Binder mutations against actin-related protein 2/3 complex subunit 5

Target, from Oomycota: MGEDENSIAEEVQSRNSNVKRLLSERKNEEAVKASLSNPPVSSKNDSMKILNTQSILAAITACNKGEMQRAIESLTLEEEDTLMKYLTKLLATPSQSSLILDWHTKLSVKAGMGCIMRALTDRKTV

Starting minibinder, 71 residues: SSYKERFKSFISKLPPEDRKDAERLFDIAYEDGISMLVKRLKHLSEIFIFNGYTEVGEDIYNLALYVAKNN

The predicted pose of the binder on its target:
């Protein structure tokens, strides 16, 4: 791994720990936003990409419907695009499709078709 | 390409930002190959239909079929 890979791994691991802490404190909306910062798009390390995806999945799984709505309403444009990429990735797996689809649908209403199209075509993959 | 000009005519009624994103999707998919272009056009047609742009989506789906038949 190069110098950038070590820095990315430290950041992903730190973010995962922070997300776990926020969830243990039941700060689920904050956990969602925290999970979306600086995704490891430039990493060639699949394990770090998987770990970061697990952080996002843990955060969105913890939210009830009210928390989901408030979390989505609080997202910046950059966070919307990041979350859409993760939801698109997660929909490609057979697990928790109903939950992921609910998040995807609700985010689509706020963020619009452009967000979906960018998530499908951005070469900086999560 | 003539596929791109047809695509542009179909999406002309979308808001400018959505047209820009759609054109980028087309260009990237086409660069990746004909089979990827067909796949993305079919997916995009579904997105437009679900979002109330039914005629745009139908035109794009027909373009996908045309591209597939001629390649």
């Amino acid at each position: 791994m190069g110098e950038d890979e070590n820095s990315i791994a430290e950041e992903v691991q730190s973010r995962n720990s922070n997300v776990k802490r926020l969830l243990s404190e039941r700060k689920n909306e904050e956990a969602v936003k925290a999970s979306l910062s600086n995704p490891p798009v430039s990493s060639k390390n699949d394990s770090m990409k998987i770990l970061n995806t697990q952080s996002i999945l843990a955060a969105i799984t913890a939210c009830n419907k009210g928390e989901m709505q408030r979390a989505i309403e609080s997202l910046t444009l950059e966070e919307e695009d990041t979350l859409m990429k993760y939801l698109t990735k997660l929909l490609a797996t057979p697990s928790q499709s109903s939950l992921i689809l609910d998040w995807h649908t609700k985010l689509s209403v706020k963020a619009g078709m452009g967000c979906i199209m960018r998530a499908l075509t951005d070469r900086k993959t999560v | 390409s003539s596929y791109k000009e047809r695509f542009k005519s179909f999406i002309s009624k979308l808001p400018p930002e959505d047209r820009k994103d759609a054109e980028r999707l087309f260009d990237i998919a086409y660069e990746d190959g004909i089979s990827m272009l067909v796949k993305r056009l079919k997916h995009l047609s579904e997105i437009f239909i679900f979002n109330g742009y039914t005629e745009v989506g139908e035109d794009i789906y027909n373009l996908a079929l045309y591209v597939a038949k001629n390649n």

The site centers on a helical stretch of the target with nonpolar Met113, Ile116, Met117 and Leu120, alongside Gly114, Arg118, Thr121 and the loop residue Arg123. Binder helices 2 and 3 lie against it. Below, residues numbered above 71 are the target's, and the rest are the binder's. Both the structures and the binding outcomes come from computation, not measurement. Each design is made from and compared with the best design so far, initially the starting sequence.

In helix 2, Ala22 grazes target Met117 and Ile28 rests on Thr121. What does A22L+I28Y do?

Prediction: The pair is computed to be unfavorable and is dropped. No reliable binding arrangement emerges. The larger side chains may crowd the target helix, though neither is tested alone here.

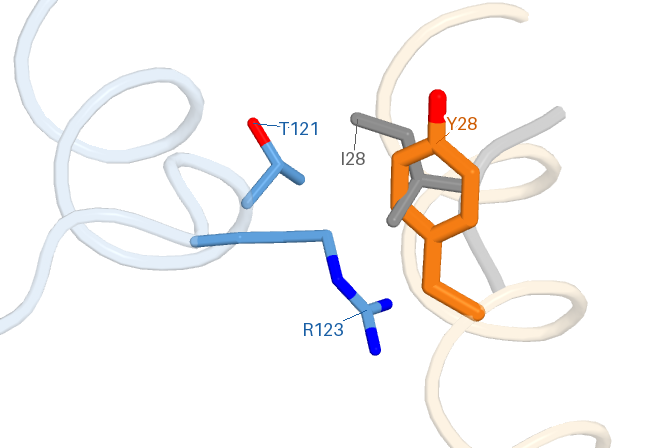
I28Y near target Thr121 and Arg123, with the old side chain gray, the new one orange and target residues blue. The close-ups each come from a single predicted structure, whose polar contacts are dashed; some don't hold up in repeat predictions, and the text doesn't count them.

Arg24 in helix 2 brushes target Thr121, and Arg40 in helix 3 brushes Leu120. How does R24T+R40L fare?

Prediction: It is inferior by the score, so the start stays. The binder cannot be placed with confidence, and such faint original contacts do not explain why.

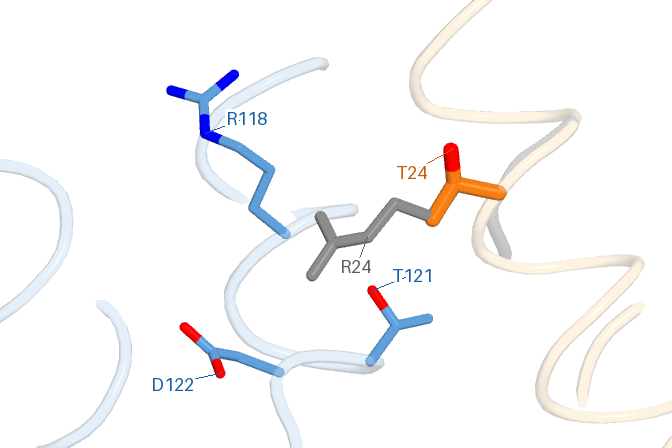
R24T, overlaid on the earlier pose, with target Arg118, Thr121 and Asp122.

Tyr53, in a binder loop, lies against target Met113. What follows from Y53Q?

Prediction: The mutation is computed to be unfavorable, leaving the pose uncertain. An aromatic ring probably covers methionine better than polar glutamine does.

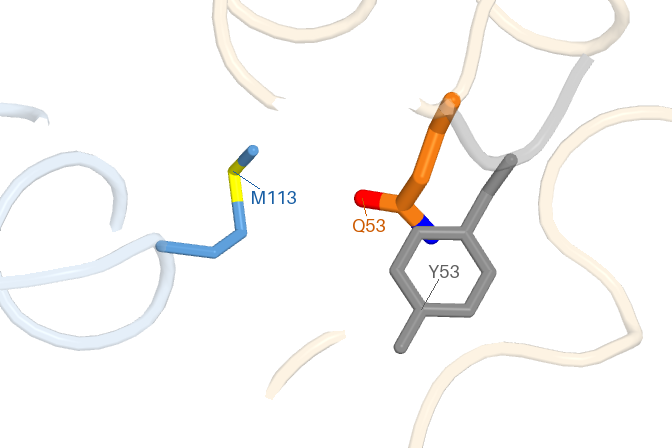
Y53Q beside target Met113.

A22G removes the helix 2 methyl group that grazes target Met117. What happens?

Prediction: This design is far superior by the score and is carried forward. Gly22 still grazes Met117, while Asp18 now meets Gly114 and hydrogen-bonds to its backbone, and Arg40 bonds to the backbone of Leu120. The Ile28–Thr121 and Ile47–Met113 contacts and the Glu31–Arg123 salt bridge disappear. Glycine may let the helices settle where those backbone bonds can form.

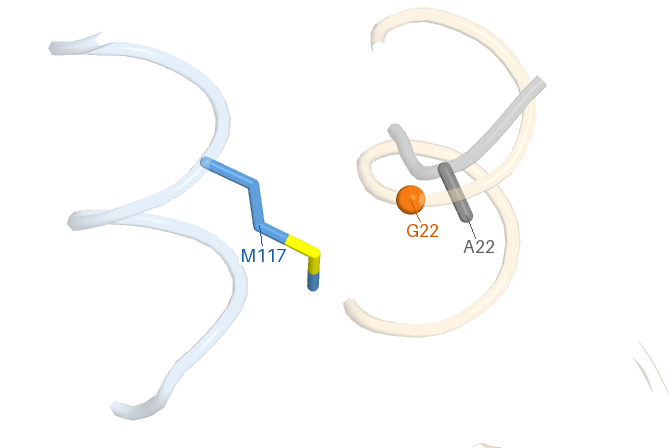
A22G beside target Met117.

Phe50 in helix 3 sits against target Leu101. How does F50V compare?

Prediction: It is inferior by the score. Valine only skims Leu101 and Thr105, and Phe48 loses Met117, suggesting that the smaller side chain lacks the reach to support this edge.

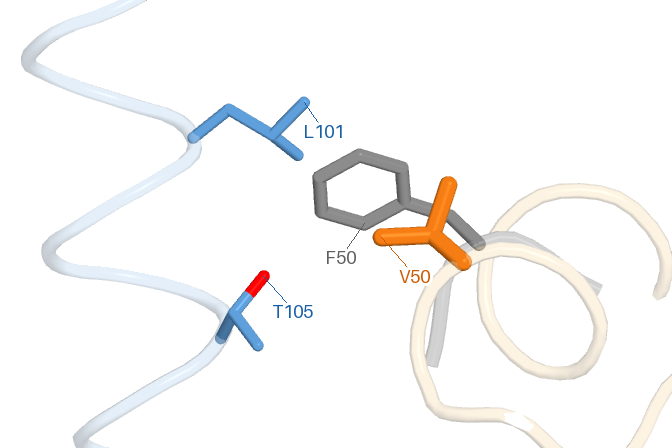
F50V with target Leu101 and Thr105.

In helix 2, Leu25 contacts target Met117, Leu120 and Thr121, and Asp32 pairs with Arg123. In helix 3, Phe50 meets Leu101 and Asn51 meets Met113. What about L25V+D32E+F50A+N51T?

Prediction: The set is computed to be strongly unfavorable, with no dependable pose. Shrinking Leu25 and Phe50 plausibly costs nonpolar packing, but the individual effects cannot be separated.

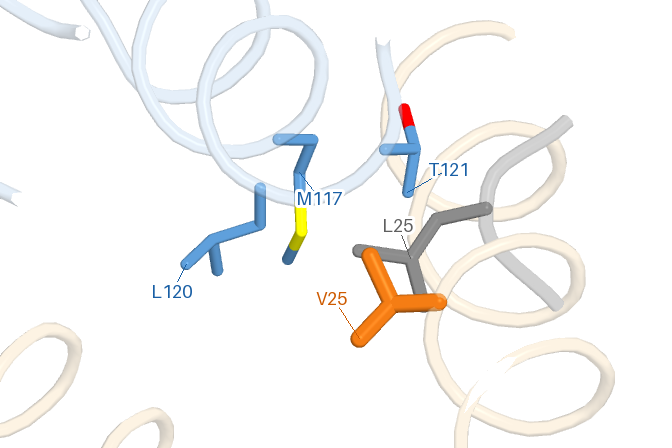
L25V with target Met117, Leu120 and Thr121.

Ile47 in helix 3 touches target Ile116 and Leu120. What is the effect of I47M?

Prediction: Computed to be favorable, this becomes the best design so far. Met47 keeps only Ile116, but Leu44 gains Leu120, and Ile28 replaces Leu25 against Thr121. Flexible, unbranched methionine may help its neighbors repack.

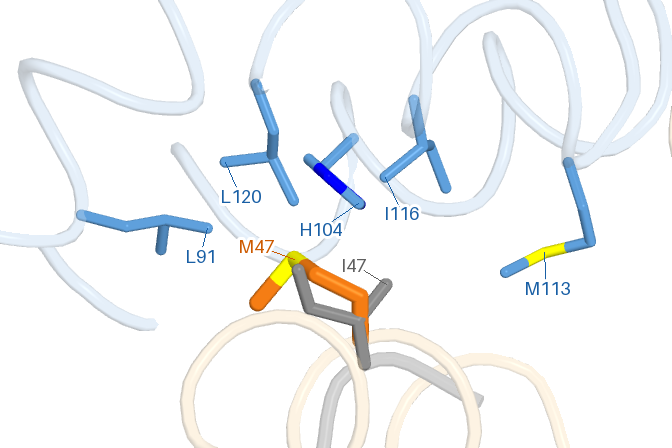
I47M with target Leu91, His104, Met113, Ile116 and Leu120.

Asp18 in helix 2 touches target Gly114 and hydrogen-bonds to its backbone. How does D18L fare?

Prediction: It is far inferior by the score, and no convincing complex forms. Leucine's side chain cannot hydrogen-bond, so an anchor for this arrangement is probably lost.

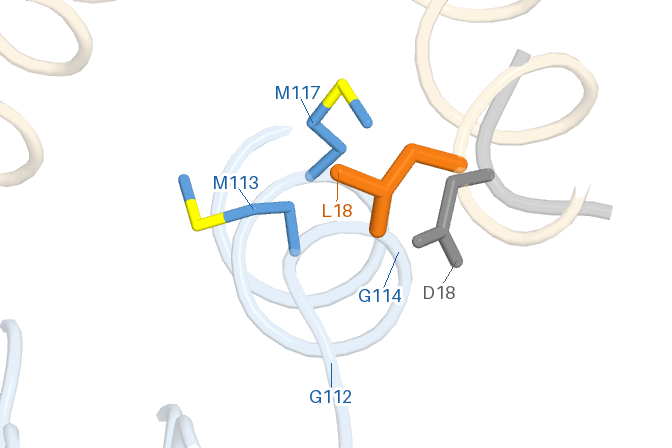
D18L, overlaid on the earlier pose, with target Gly112, Met113, Gly114 and Met117.

Asp21 in helix 2 lies against target Gly114, Met117 and Arg118, forming a salt bridge with the arginine. What does D21I do?

Prediction: The change is computed to be highly unfavorable. The binder adopts a different pose, with Ile21 on Met113, Ile116 and Met117. The charge pair likely helps align the helices.

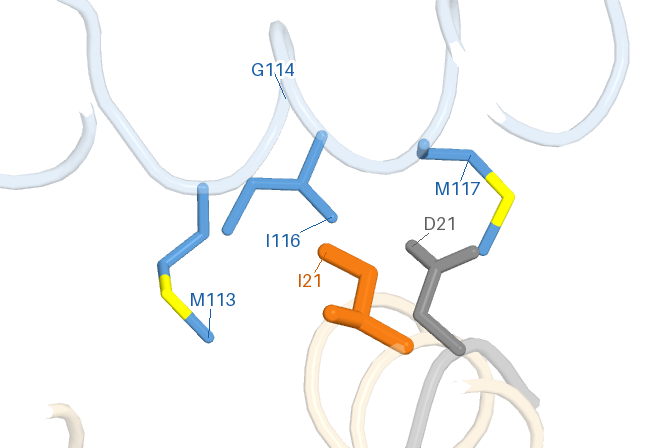
D21I with target Met113, Gly114, Ile116 and Met117, the old binder overlaid on the new pose.

In helix 2, Ile28 meets target Thr121 and Asp32 pairs with Arg123. In helix 3, His43 meets Leu120 and Phe48 meets Met113. Where does I28E+D32Y+H43Y+F48W stand?

Prediction: By the score it is far inferior, and its placement is unresolved. Added aromatic bulk or the missing Asp32 charge could be responsible.

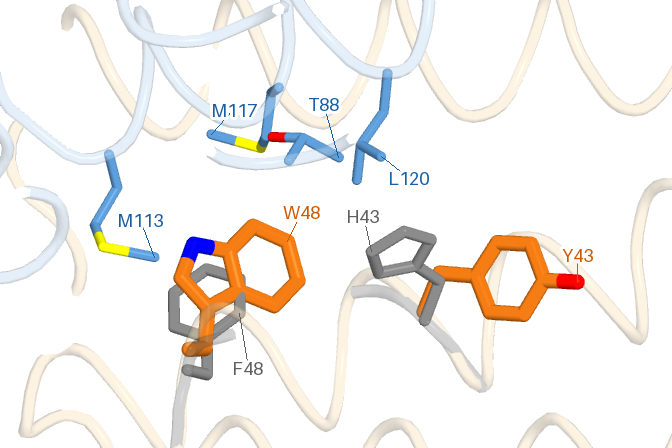
H43Y+F48W, overlaid on the earlier pose, with target Thr88, Met113, Met117 and Leu120.

Gly22 in helix 2 just reaches target Met117. What follows from G22L?

Prediction: Leucine is computed to be very unfavorable, yielding no trustworthy pose. There is probably too little room for it opposite Met117.

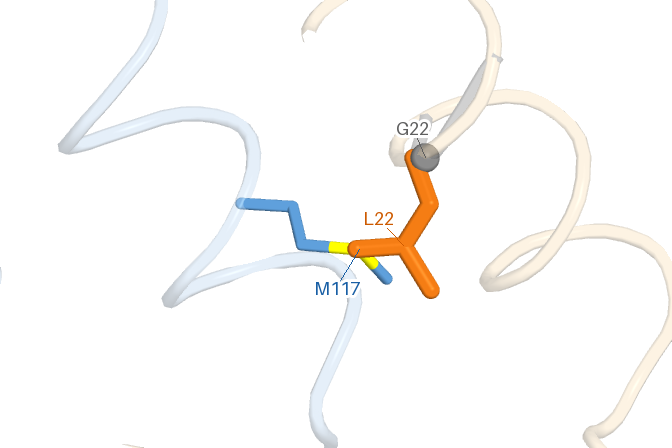
G22L, overlaid on the earlier pose, with target Met117.

With Gly22 skimming target Met117 and helix 3's His43 resting on Leu120, how does G22W+H43E compare?

Prediction: This pair is far inferior by the score and has no settled pose. Tryptophan may overcrowd position 22, although a negative charge beside Leu120 could also hurt.

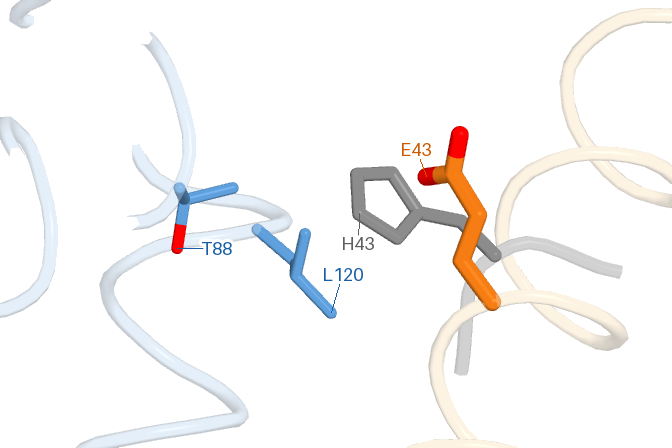
H43E with target Thr88 and Leu120.

In helix 3, Arg40 hydrogen-bonds to the backbone of target Leu120, and Phe48 covers Met113. What does R40M+F48A do?

Prediction: It is computed to be strongly unfavorable, and the binding geometry is uncertain. A hydrogen-bond donor and a large nonpolar surface go together, so either loss may matter.

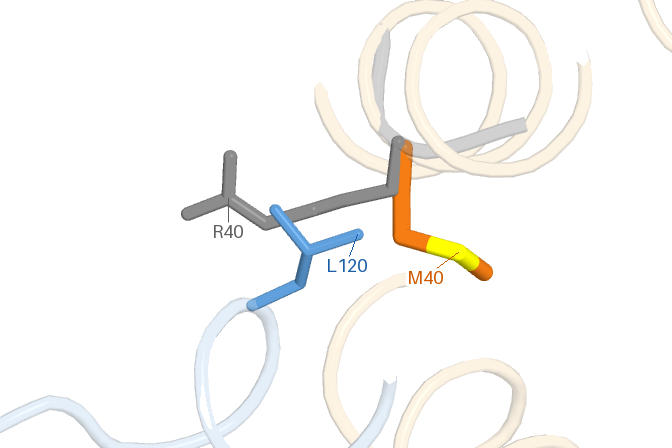
R40M, overlaid on the earlier pose, with target Leu120.

Ile28 in helix 2 contacts target Thr121, and His43 in helix 3 contacts Leu120. What about I28T+H43Q?

Prediction: The pair is superior by the score and joins A22G+I47M in the best design so far. Both new residues keep the same partners, so the contacts do not explain the gain.

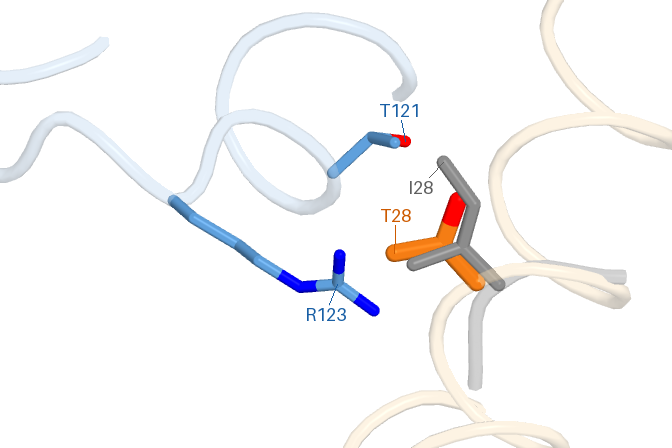
I28T with target Thr121 and Arg123.

G22A returns a methyl group to helix 2, where Gly22 brushes target Met117. What happens?

Prediction: The reversal is computed to be highly unfavorable, and glycine stays. Ala22 presses on Met117, while Asp18 shifts its packing from Gly114 to Met117. In this setting, even a methyl group seems to disturb the fit.

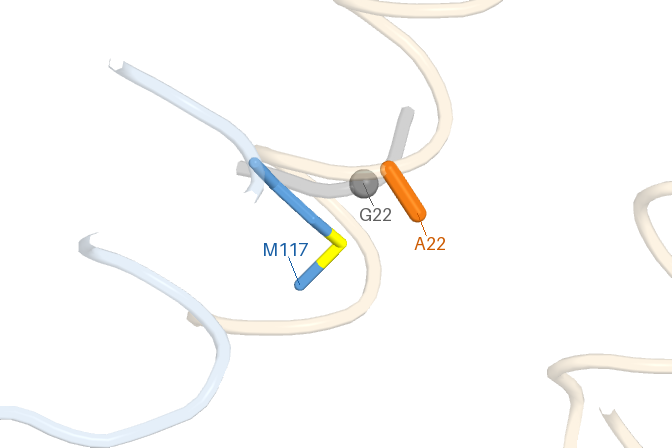
G22A beside target Met117.

Asp32 in helix 2 forms a salt bridge with target Arg123, and Phe48 in helix 3 lies on Met113. How does D32G+F48L fare?

Prediction: It is inferior by the score. Gly32 hardly reaches Arg123, Leu48 retains Met113, and Asp18 gains Met113. The lost salt bridge, glycine's low helix propensity or the missing ring may contribute.

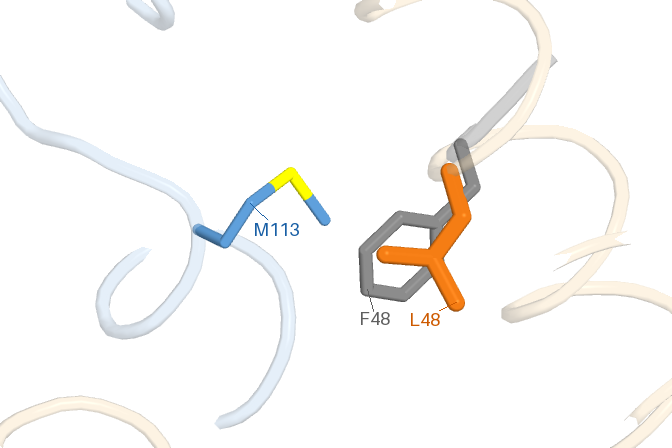
F48L beside target Met113.

Gly22 in helix 2 grazes target Met117. In helix 3, Ser35 has no steady target partner, Met47 touches His104 and Ile116, and Asn51 touches Met113. Where does G22A+S35D+M47I+N51F stand?

Prediction: The combination is computed to be favorable and is carried forward. Phe51 spans Ser108, Gly112, Met113 and Ile116, Ala22 meets Met117, Ile47 keeps Ile116, and Asp35 has no steady partner. Leu14 and Asp18 gain Met113, while Asp18 leaves Gly114 and both backbone hydrogen bonds vanish. Broader packing by Phe51 may offset those losses and make alanine acceptable, but no mutation can be credited alone.

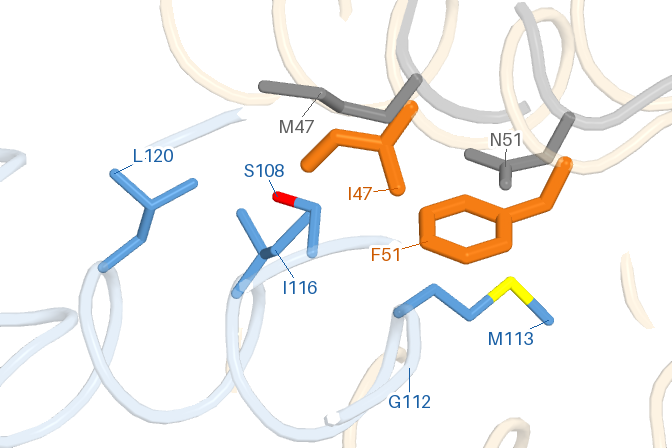
N51F+M47I with target Ser108, Gly112, Met113, Ile116 and Leu120, the old binder overlaid on the new pose.

Asp18 in helix 2 now rests on target Met113, and Phe48 in helix 3 on Met113 and Met117. What does D18L+F48L do?

Prediction: By the score, this design is inferior. Leu18 reaches both methionines, but Leu48 only Met113. Leu25 gains Thr121 and Arg40 regains its bond to Leu120, while the Leu14–Met113, Ala22–Met117 and Arg24–Thr121 contacts go. The new contacts apparently fail to repay the lost packing.

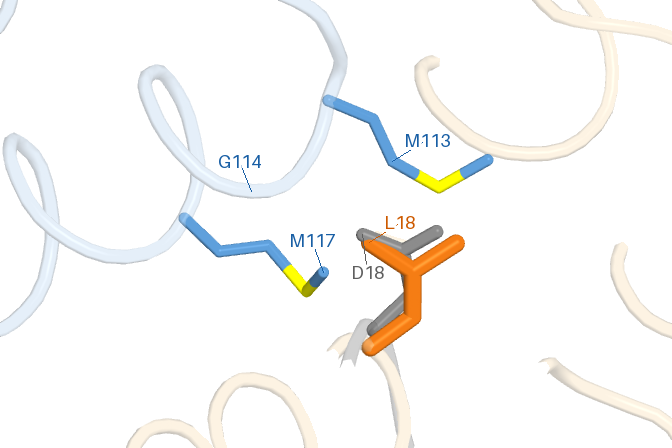
D18L with target Met113, Gly114 and Met117.

Asp21 in helix 2 still contacts target Gly114 and Met117 and pairs with Arg118. What follows from D21Y?

Prediction: Tyrosine is computed to be unfavorable. It touches the same residues without the salt bridge. Phe50 gains Thr105, but Ala22 loses Met117 and Arg40 loses Leu120. As with D21I, the missing charge is the likely cause.

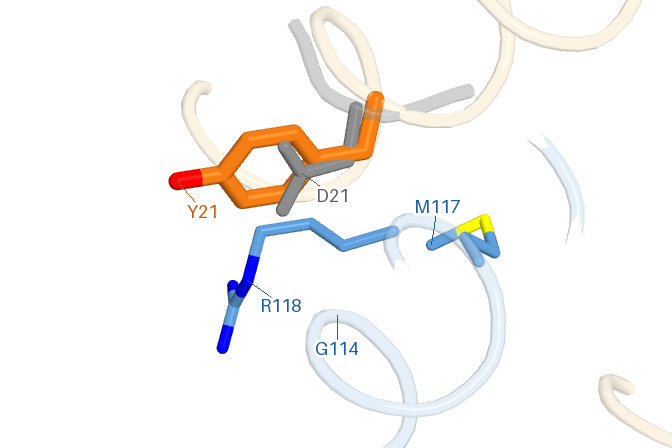
D21Y with target Gly114, Met117 and Arg118.

The best design overall carries I28T+S35D+H43Q+N51F, with positions 22 and 47 back at their starting residues. It is far superior to the start by the score, and its interface is predicted with confidence.

Its sequence: SSYKERFKSFISKLPPEDRKDAERLFDTAYEDGIDMLVKRLKQLSEIFIFFGYTEVGEDIYNLALYVAKNN

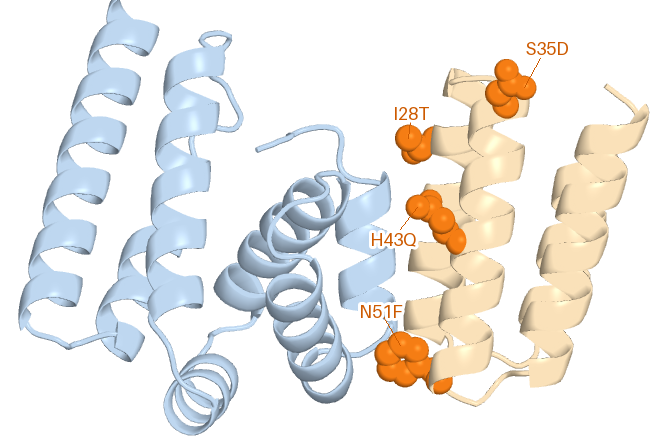
The final complex, with the target pale blue, the binder pale orange and side chains that differ from the start as orange spheres.

What does this target want from a binder? The predictions favor nonpolar cover for target Met113, Ile116, Met117 and Leu120, supplied by aliphatic Leu14, Leu25, Leu44 and Ile47 and aromatic Phe48, Phe51 and Tyr53. Methionine also serves at 47. They favor acidic partners for the target's arginines, with Asp21 at Arg118 and Glu31 and Asp32 at Arg123. Polar side chains suit the border, where Arg24 and Thr28 meet Thr121 and Arg40 and Gln43 meet Leu120.

Position 22 is best kept small: glycine is preferred where Asp18 and Arg40 can bond to the target backbone, while alanine is accommodated in the combination containing Phe51. The predictions argue against bulk at 22, leucine at 18, losing the charge at 21 and removing the rings at 50 or 53. Replacing Phe48 also looks costly, though that evidence comes only from combined mutations.